Biochemist: The target is a Paenibacillus protein containing a regulator of ribonuclease activity B domain, and the binder is a 65-residue minibinder.

Target sequence: MTKYLLIVCLLSLLIGCNNTKENQSVVNVTNNKMILEQYFYSSNEEDLRELSERLKKDGYGINDFKSYELRGETEWYFYSSKEVTEDEINQEDIKSENYAKEYNVGYDGHGFPLE

Starting binder: QRYRFVGGGKAVVASLATLVKDSSLEEAREFQEREIEWAKSKLSPDELLKLIDELYAILREKESQ

Structure prediction before any mutation:
């Protein structure tokens, strides 16, 4: 094999390896991104809807907006969604508690994929 | 089925309420059993008892339909 081929491979490796090896690549250090879902609820549909619209404006997805009946009472809920890395989950929980306080609704934690 | 929620159990209740519309009573009971087993390590005793009570209420309503 020629030294030119090794040089080409080294250049390719330098581009890839330098981006991966030399630093905490902003893109690659945090591993897998996942879709984090967060559960919000209220007996007051209008309060909950206002929060859902605020979250859309702030860049979150809204997956469901539904209700169920339990013992004659209606609870409304939705899930927000956002692509996050594992180290962002705690910050998102804190933000969601603050969102819930602001809109006088409940926050009941987050979900992530089963696997 | 696809997500595990680590909150106070409300997502589990909502999930069962949906599941009973689309699944057999046996499947709904199996879901409930798995979620209660997981919740034992995550919820306070009072939260766990409330979750169990609410899940049973949903199943009882399904049975009466």
């Amino acid at each position: 094999m020629t030294k030119y081929l090794l040089i080409v491979c080294l250049l390719s490796l330098l581009i890839g390896c330098n981006n991966t090896k030399e630093n905490q690549s902003v893109v690659n250090v945090t591993n897998n991104k996942m879709i984090l879902e967060q559960y919000f609820y209220s007996s007051n549909e209008e309060d909950l809807r206002e929060l859902s619209e605020r979250l859309k404006k702030d860049g979150y997805g809204i997956n469901d907006f539904k209700s169920y009946e339990l013992r004659g009472e209606t609870e409304w809920y939705f899930y927000s969604s956002k692509e996050v890395t594992e180290d962002e989950i705690n910050q998102e929980d804190i933000k969601s508690e603050n969102y819930a306080k602001e809109y006088n609704v409940g926050y009941d934690g987050h979900g992530f994929p089963l696997e | 089925q696809r997500y595990r929620f680590v909150g106070g159990g409300k997502a589990v209740v909502a999930s069962l309420a949906t599941l009973v519309k689309d699944s057999s009573l046996e499947e709904a009971r199996e879901f409930q059993e798995r979620e209660i087993e997981w919740a034992k390590s995550k919820l306070s005793p009072d939260e766990l008892l409330k979750l169990i009570d609410e899940l049973y209420a949903i199943l009882r309503e399904k049975e009466s339909q």

Where do they meet?

Structural biologist: Mostly on target strands bearing Tyr39, Tyr41, Tyr68, Tyr77, Tyr79 and the stretch from Asp108 to Gly111, with Arg71 in a nearby loop. These structures and outcomes all come from computation, with no experimental test.

Biochemist: The best design so far serves as our template. Does combining p.Gly8Asp, p.Lys42Arg and p.Ala57Glu favour binding or disfavour it?

Structural biologist: The prediction strongly disfavours it, and no reliable pose emerges. In the binder's N-terminal loop, the Gly8 backbone hydrogen-bonds to target Asp108, which might repel an aspartate. Lys42 in helix 2 has no stable contact, and Ala57 in helix 3 only grazes the target.

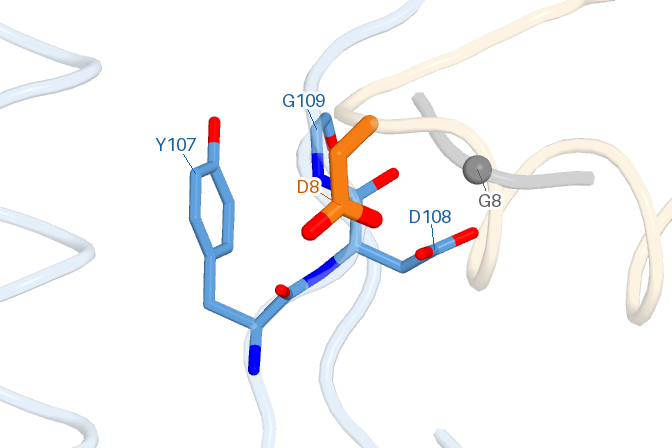
The p.Gly8Asp substitution laid onto the template's pose near target Asp108 and Gly109, with the old residue gray, the new orange and the target blue. Dashes in these pictures mark polar contacts in a single prediction; a bond that most other predictions lack is treated as absent in the text.

Biochemist: Is the variant with p.Val6Ser, p.Ser23Gly and p.Tyr56Ser predicted to be the better binder?

Structural biologist: No, predicted comparable, so the template stays. Loop residue Ser6 keeps valine's backbone pairing with target His110 and adds hydrogen bonds to it. Perhaps offsetting that, binder Arg2 and Tyr3 lose contacts with target Leu114 and Pro113. Positions 23 and 56 make no lasting contact.

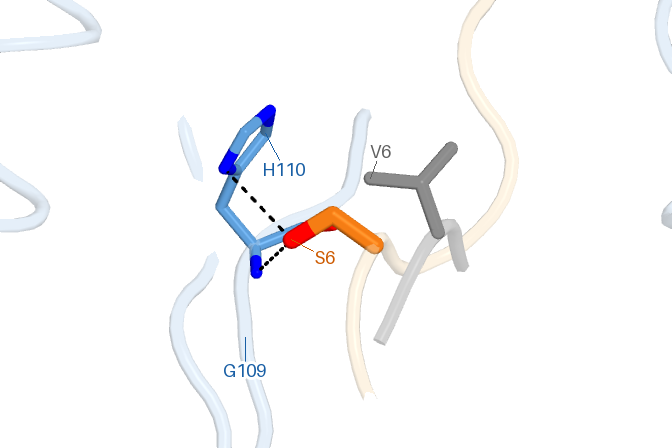
The p.Val6Ser substitution beside target Gly109 and His110, with the old binder laid onto the new pose.

Biochemist: Should I expect p.Tyr3Gln, p.Gly7Asp and p.Ala14Gly to boost binding?

Structural biologist: No, expect a steep decline, with no dependable pose. The variant removes a ring lying against target Glu37 and Pro113 and brings an acid near target Asp108. It also strips the helix 1 methyl that nestles against target Tyr39, Tyr68 and Tyr77. Any of these could matter.

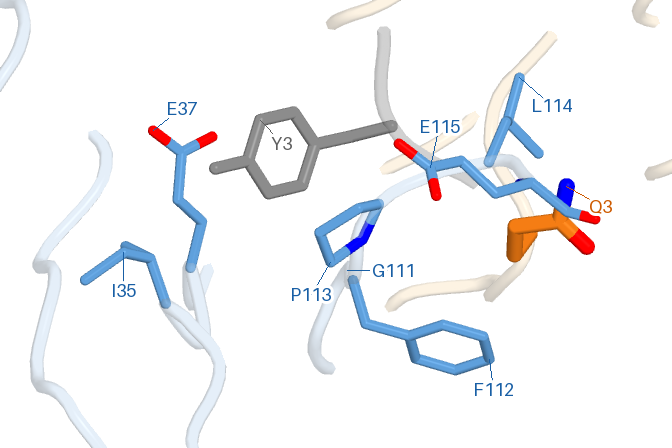
The p.Tyr3Gln substitution on the template's pose, near target Glu37 and Pro113.

Biochemist: Do p.Gly7His, p.Ala14Trp and p.Glu54Trp favour binding?

Structural biologist: The model disfavours them heavily and cannot settle on a pose. Tryptophan may be too large for Ala14's place among the tyrosines. The loop also loses a flexible glycine, and helix 3 loses the glutamate resting on target Leu70.

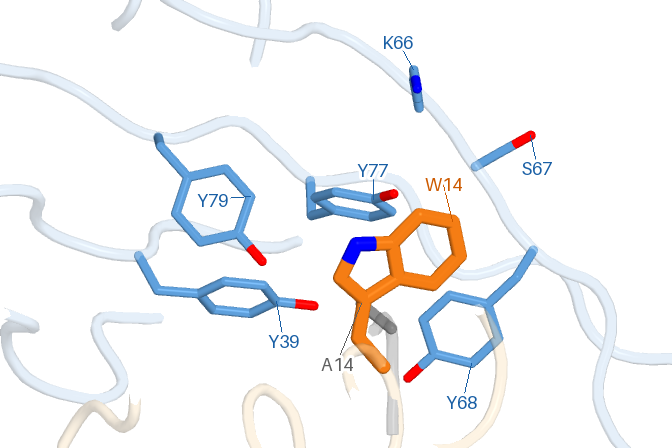
The p.Ala14Trp substitution on the template's pose, among target Tyr39, Tyr68 and Tyr77.

Biochemist: Is the p.Tyr3Gln, p.Phe5Glu and p.Glu61Asp variant predicted to bind better?

Structural biologist: No, predicted far worse, with no convincing placement. Loop residue Phe5 lies against target Glu37, Tyr39, Tyr79, His110 and Gly111, so glutamate would trade aromatic packing for a charge beside another acid. Tyr3's ring goes too, while Glu61 in helix 3 only brushes target Glu69.

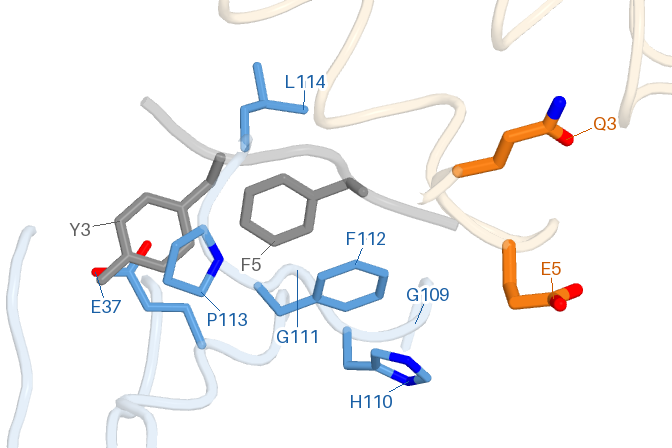
The p.Phe5Glu and p.Tyr3Gln substitutions on the template's pose, near target Glu37, His110 and Pro113.

Biochemist: Should I expect a boost from p.Gly7Leu, p.Asp53His and p.Ala57Leu?

Structural biologist: No, expect a sharp drop, and the pose is uncertain. Helix 3 gives up Asp53's salt bridge to target Arg71. Gly7 and Ala57 hardly touch the target, though the loop may need glycine's backbone freedom.

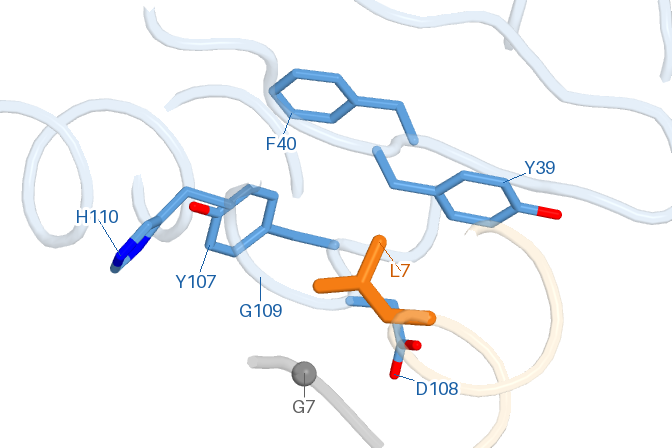
The p.Gly7Leu substitution on the template's pose, near target Asp108 and Gly109.

Biochemist: Do p.Thr18Gln, p.Glu54Asp and p.Ala57Glu favour binding or disfavour it?

Structural biologist: They favour it in the prediction, and this becomes the template. In helix 1, Thr18 only skimmed target Tyr77; the longer glutamine hydrogen-bonds to it and to the target's Ser67 backbone, and leans on Lys66. Binder Asp54 retains target Leu70 and adds a salt bridge to Arg71, while Glu57 rests against both. Acids plausibly suit that arginine, though the credit is shared.

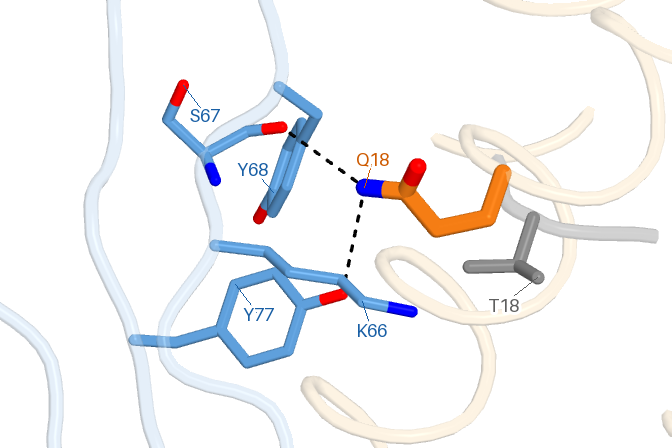
The p.Thr18Gln substitution with target Lys66, Ser67 and Tyr77.

Biochemist: Is the variant carrying p.Phe5Leu, p.Val6Ser and p.Ser15Ala predicted to be the better binder?

Structural biologist: No, predicted much worse, and the binder shifts position. Phe5 touches target His110 and Gly111 only lightly in this template, and leucine makes no stable contact. Ser6 hydrogen-bonds to target Asp108, while helix 1 loses Ser15's faint touch on target Tyr79. New hydrogen bonds alone evidently guarantee nothing.

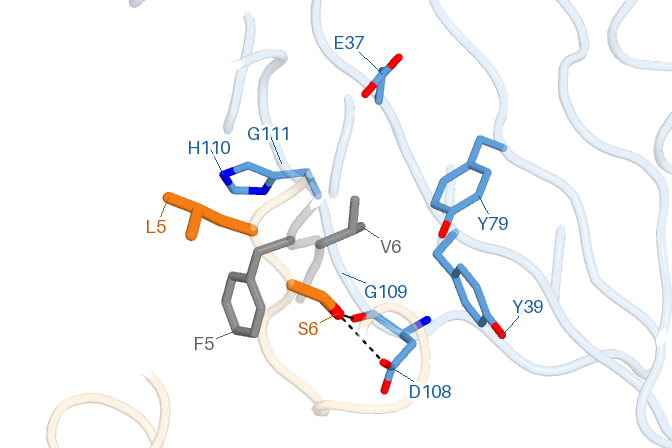
The p.Val6Ser and p.Phe5Leu substitutions near target Tyr79, Asp108 and His110.

Biochemist: Should I expect p.Gly7Tyr, p.Asp54Ser and p.Glu61Asp to boost binding?

Structural biologist: No, expect a large decline, without a trustworthy pose. Serine cannot keep the salt bridge to target Arg71, and a shorter acid at binder position 61 may miss the Arg71 backbone that Glu61 now reaches. Gly7 also gains bulk near target Asp108.

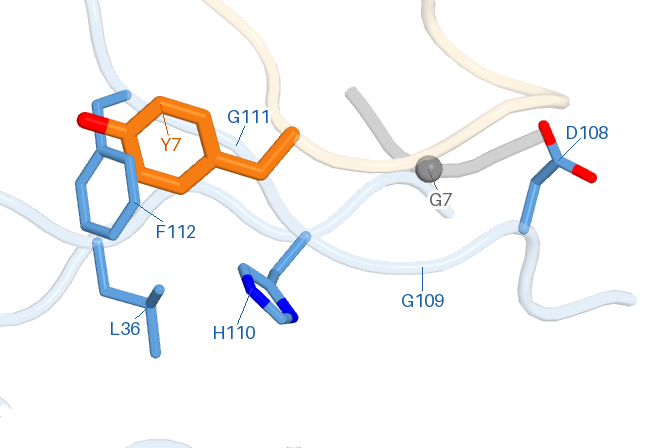
The p.Gly7Tyr substitution on the template's pose, near target Asp108, Gly109 and His110.

Biochemist: Does the set p.Arg2Phe, p.Glu57Asp and p.Glu61Arg favour binding or disfavour it?

Structural biologist: Neither, the model suggests, so it is not kept. Phe2 lies on target Leu114 as arginine did. Asp57 still meets target Leu70 and Arg71, adding a hydrogen bond to the latter's backbone, while position 61 switches its hydrogen bond from that backbone to target Glu69's. The contacts are largely preserved or exchanged.

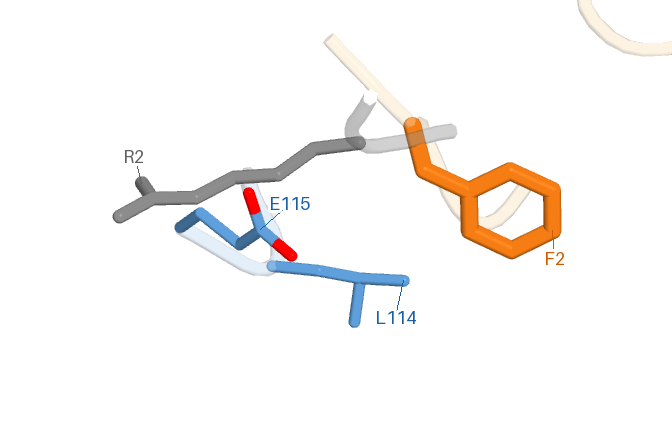
The p.Arg2Phe substitution beside target Leu114 and Glu115.

Biochemist: Is the p.Lys10Val, p.Ala11Glu and p.Ile58Glu variant predicted to bind better?

Structural biologist: No, predicted far worse, with no clear pose. Lys10 in helix 1 lies along target Tyr39, Tyr41 and Asp108 and forms a salt bridge with Glu75; valine lacks both reach and charge. Glutamate may also crowd Ala11's spot against target Tyr39 and Tyr79. Ile58 only grazes target Leu70.

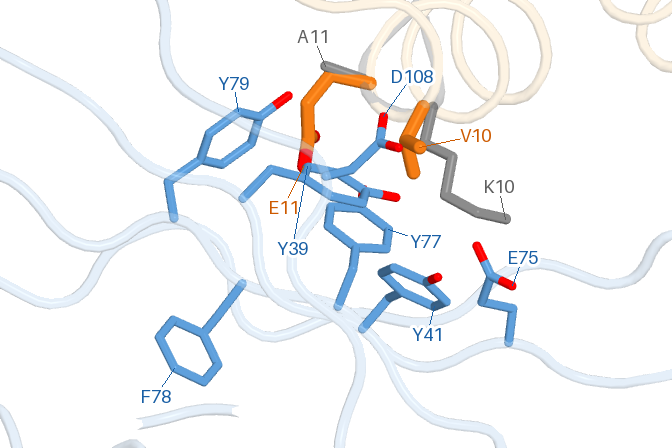
The p.Lys10Val and p.Ala11Glu substitutions on the template's pose, near target Tyr39, Tyr41, Glu75 and Tyr79.

Biochemist: Should I expect a boost from p.Phe5Leu, p.Gln18Phe and p.Asp54Ser?

Structural biologist: No, expect a heavy loss, and the placement is unreliable. Phenylalanine cannot make Gln18's side-chain hydrogen bonds, and serine drops the charge facing target Arg71. Phe5's ring goes as well, so the cause stays ambiguous.

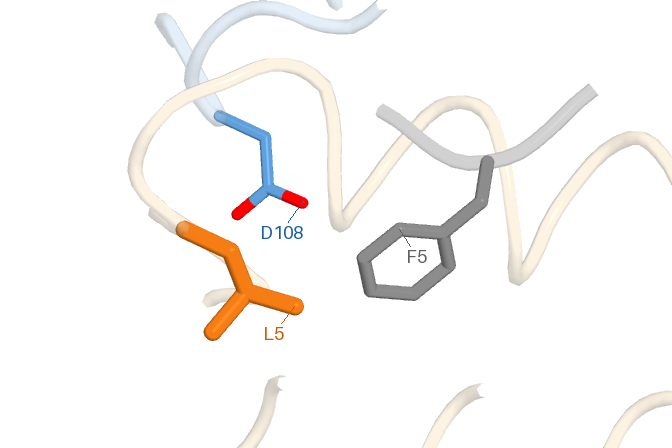
The p.Phe5Leu substitution on the template's pose, with target Asp108.

Biochemist: Do p.Val6Gln, p.Ala14Met and p.Asp54Trp favour binding?

Structural biologist: They are predicted to disfavour it strongly, leaving no credible pose. Methionine may overfill Ala14's space among the target tyrosines, and tryptophan removes a salt bridge to target Arg71. Val6 has little contact to lose in this template.

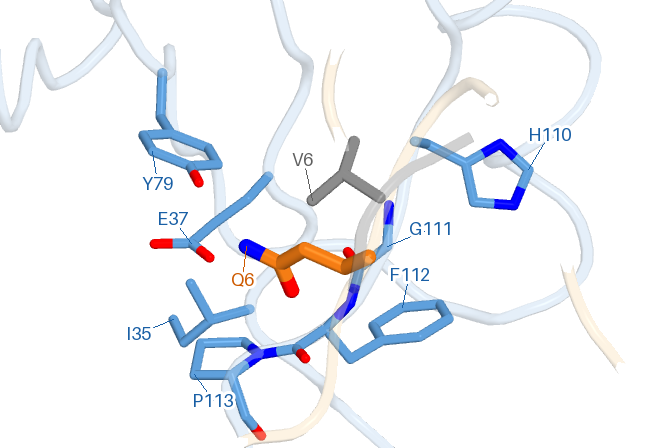
The p.Val6Gln substitution on the template's pose, near target His110 and Gly111.

Biochemist: Is the variant with p.Val6Ser, p.Gly8Thr and p.Tyr56Ser predicted to be the better binder?

Structural biologist: Yes, predicted better, and it becomes the template. Ser6 hydrogen-bonds to target His110's side chain and backbone. Thr8 loses glycine's backbone pairing with target Asp108, but keeps a backbone hydrogen bond to that residue and adds one through its hydroxyl. Position 56 stays off the interface. Both serines appeared in an earlier comparable variant, which points to Thr8, though the template and accompanying substitution differed.

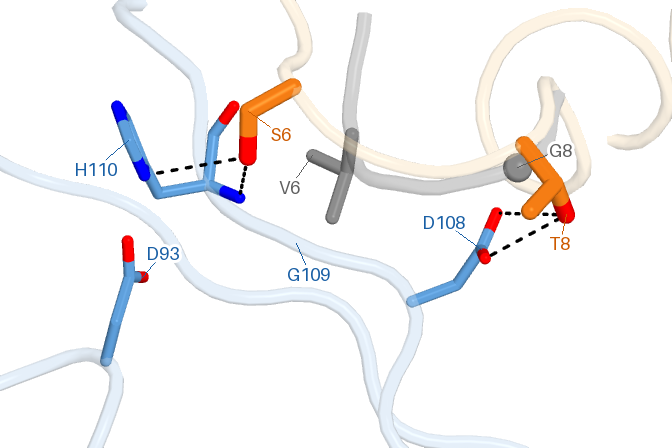
The p.Val6Ser and p.Gly8Thr substitutions near target Asp108 and His110, with the old binder laid onto the new pose.

Biochemist: Should I expect p.Arg4Gln, p.Val13Phe and p.Glu57Gln to boost binding?

Structural biologist: No, expect a steep fall, with the pose in doubt. Val13 in helix 1 sits against target Tyr68, where phenylalanine may not fit, and glutamine removes an acid beside target Arg71. Arg4's slight contact around target Gly111 explains little.

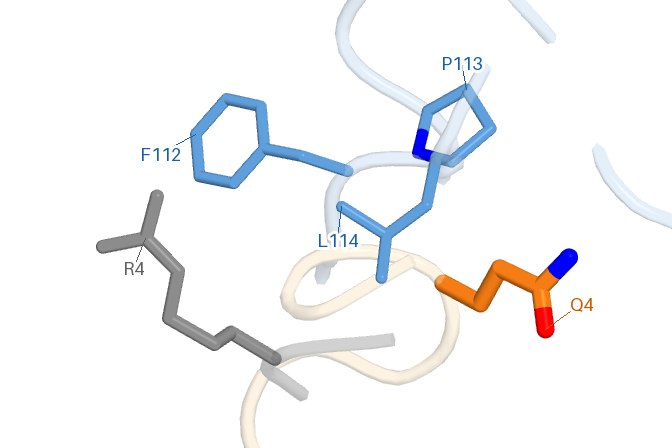
The p.Arg4Gln substitution on the template's pose, near target Phe112, Pro113 and Leu114.

Biochemist: Do p.Lys10Gln, p.Asp54Val and p.Glu57Tyr favour binding or disfavour it?

Structural biologist: They disfavour it greatly in the model, which finds no secure pose. The salt bridges from Lys10 to target Glu75 and from Asp54 to target Arg71 both become impossible, and Glu57's charge disappears. Lost charge pairing is a plausible cause.

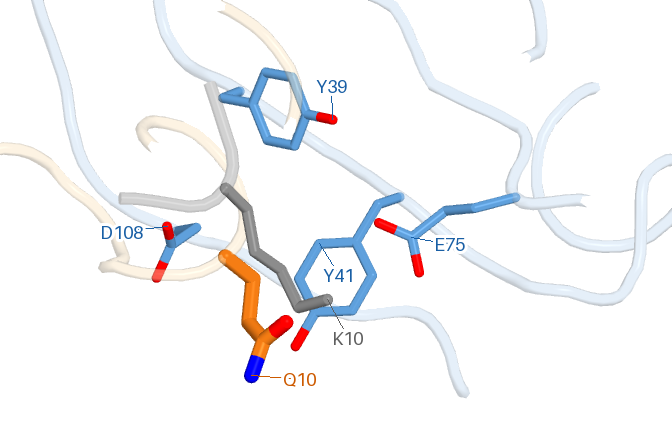
The p.Lys10Gln substitution on the template's pose, near target Tyr39, Tyr41, Glu75 and Asp108.

Biochemist: Is the p.Tyr3Ser, p.Ser23Gly and p.Ala39Tyr variant predicted to bind better?

Structural biologist: Yes, predicted better, so all three are kept. Position 3 gives up its packing on target Phe112, and none of the new residues, including the binder's own Tyr39 in helix 2, holds a stable contact. Instead, binder Arg2 gains salt bridges to target Glu37 and Asp64 and lies against Tyr79. Removing the neighbouring ring may let the loop resettle, but that substitution is not isolated.

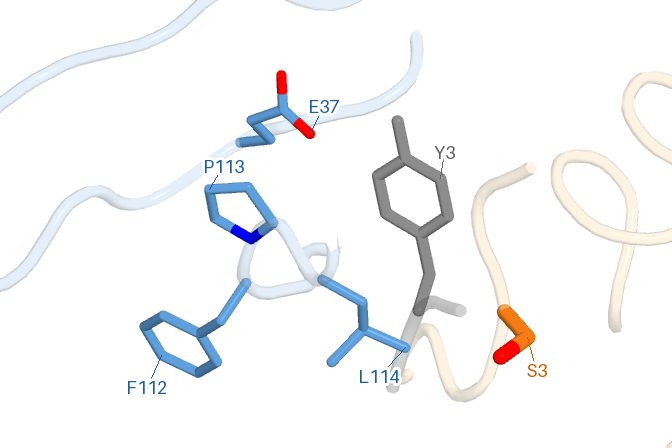
The p.Tyr3Ser substitution near target Glu37, Phe112 and Pro113.

Biochemist: Which design is best overall?

Structural biologist: That last variant, predicted to bind far better than the start, with a confidently modelled interface. It carries p.Tyr3Ser, p.Val6Ser, p.Gly8Thr, p.Thr18Gln, p.Ser23Gly, p.Ala39Tyr, p.Glu54Asp, p.Tyr56Ser and p.Ala57Glu.

Final binder: QRSRFSGTGKAVVASLAQLVKDGSLEEAREFQEREIEWYKSKLSPDELLKLIDDLSEILREKESQ

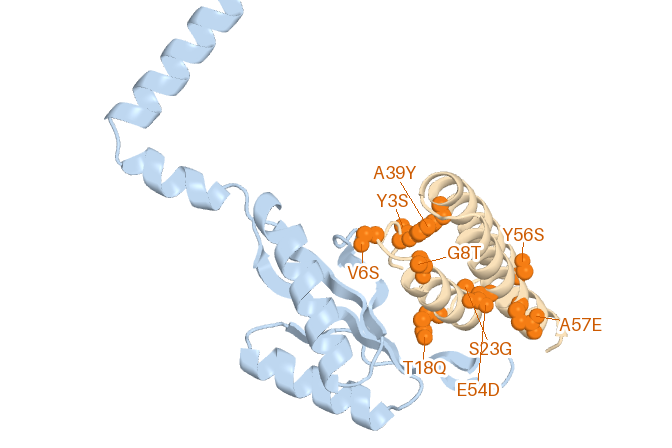
The whole final complex, with the target pale blue, the binder pale orange and side chains that differ from the start as orange spheres.

Biochemist: So what does this target want from a binder?

Structural biologist: In the binder's loop, the predictions favour Arg2 facing target Glu37 and Asp64, an aromatic Phe5 on target Tyr39 and Tyr79, and small hydroxyl side chains at 6 and 8 for target His110 and Asp108. In helix 1, they favour Lys10 reaching target Glu75, with compact Ala11, Val13, Ala14 and Ala17 against the tyrosines. Gln18 arrived with a gain, but its contacts are not evident in the final model. In helix 3, they favour acids at 53, 54 and 57 around target Arg71.

Because substitutions came in groups, the warnings are inferences. The predictions argue against replacing Gly7 or Phe5, resizing Ala14, crowding the tyrosines, putting acids near target Asp108, and removing the charges that pair with target Glu75 and Arg71.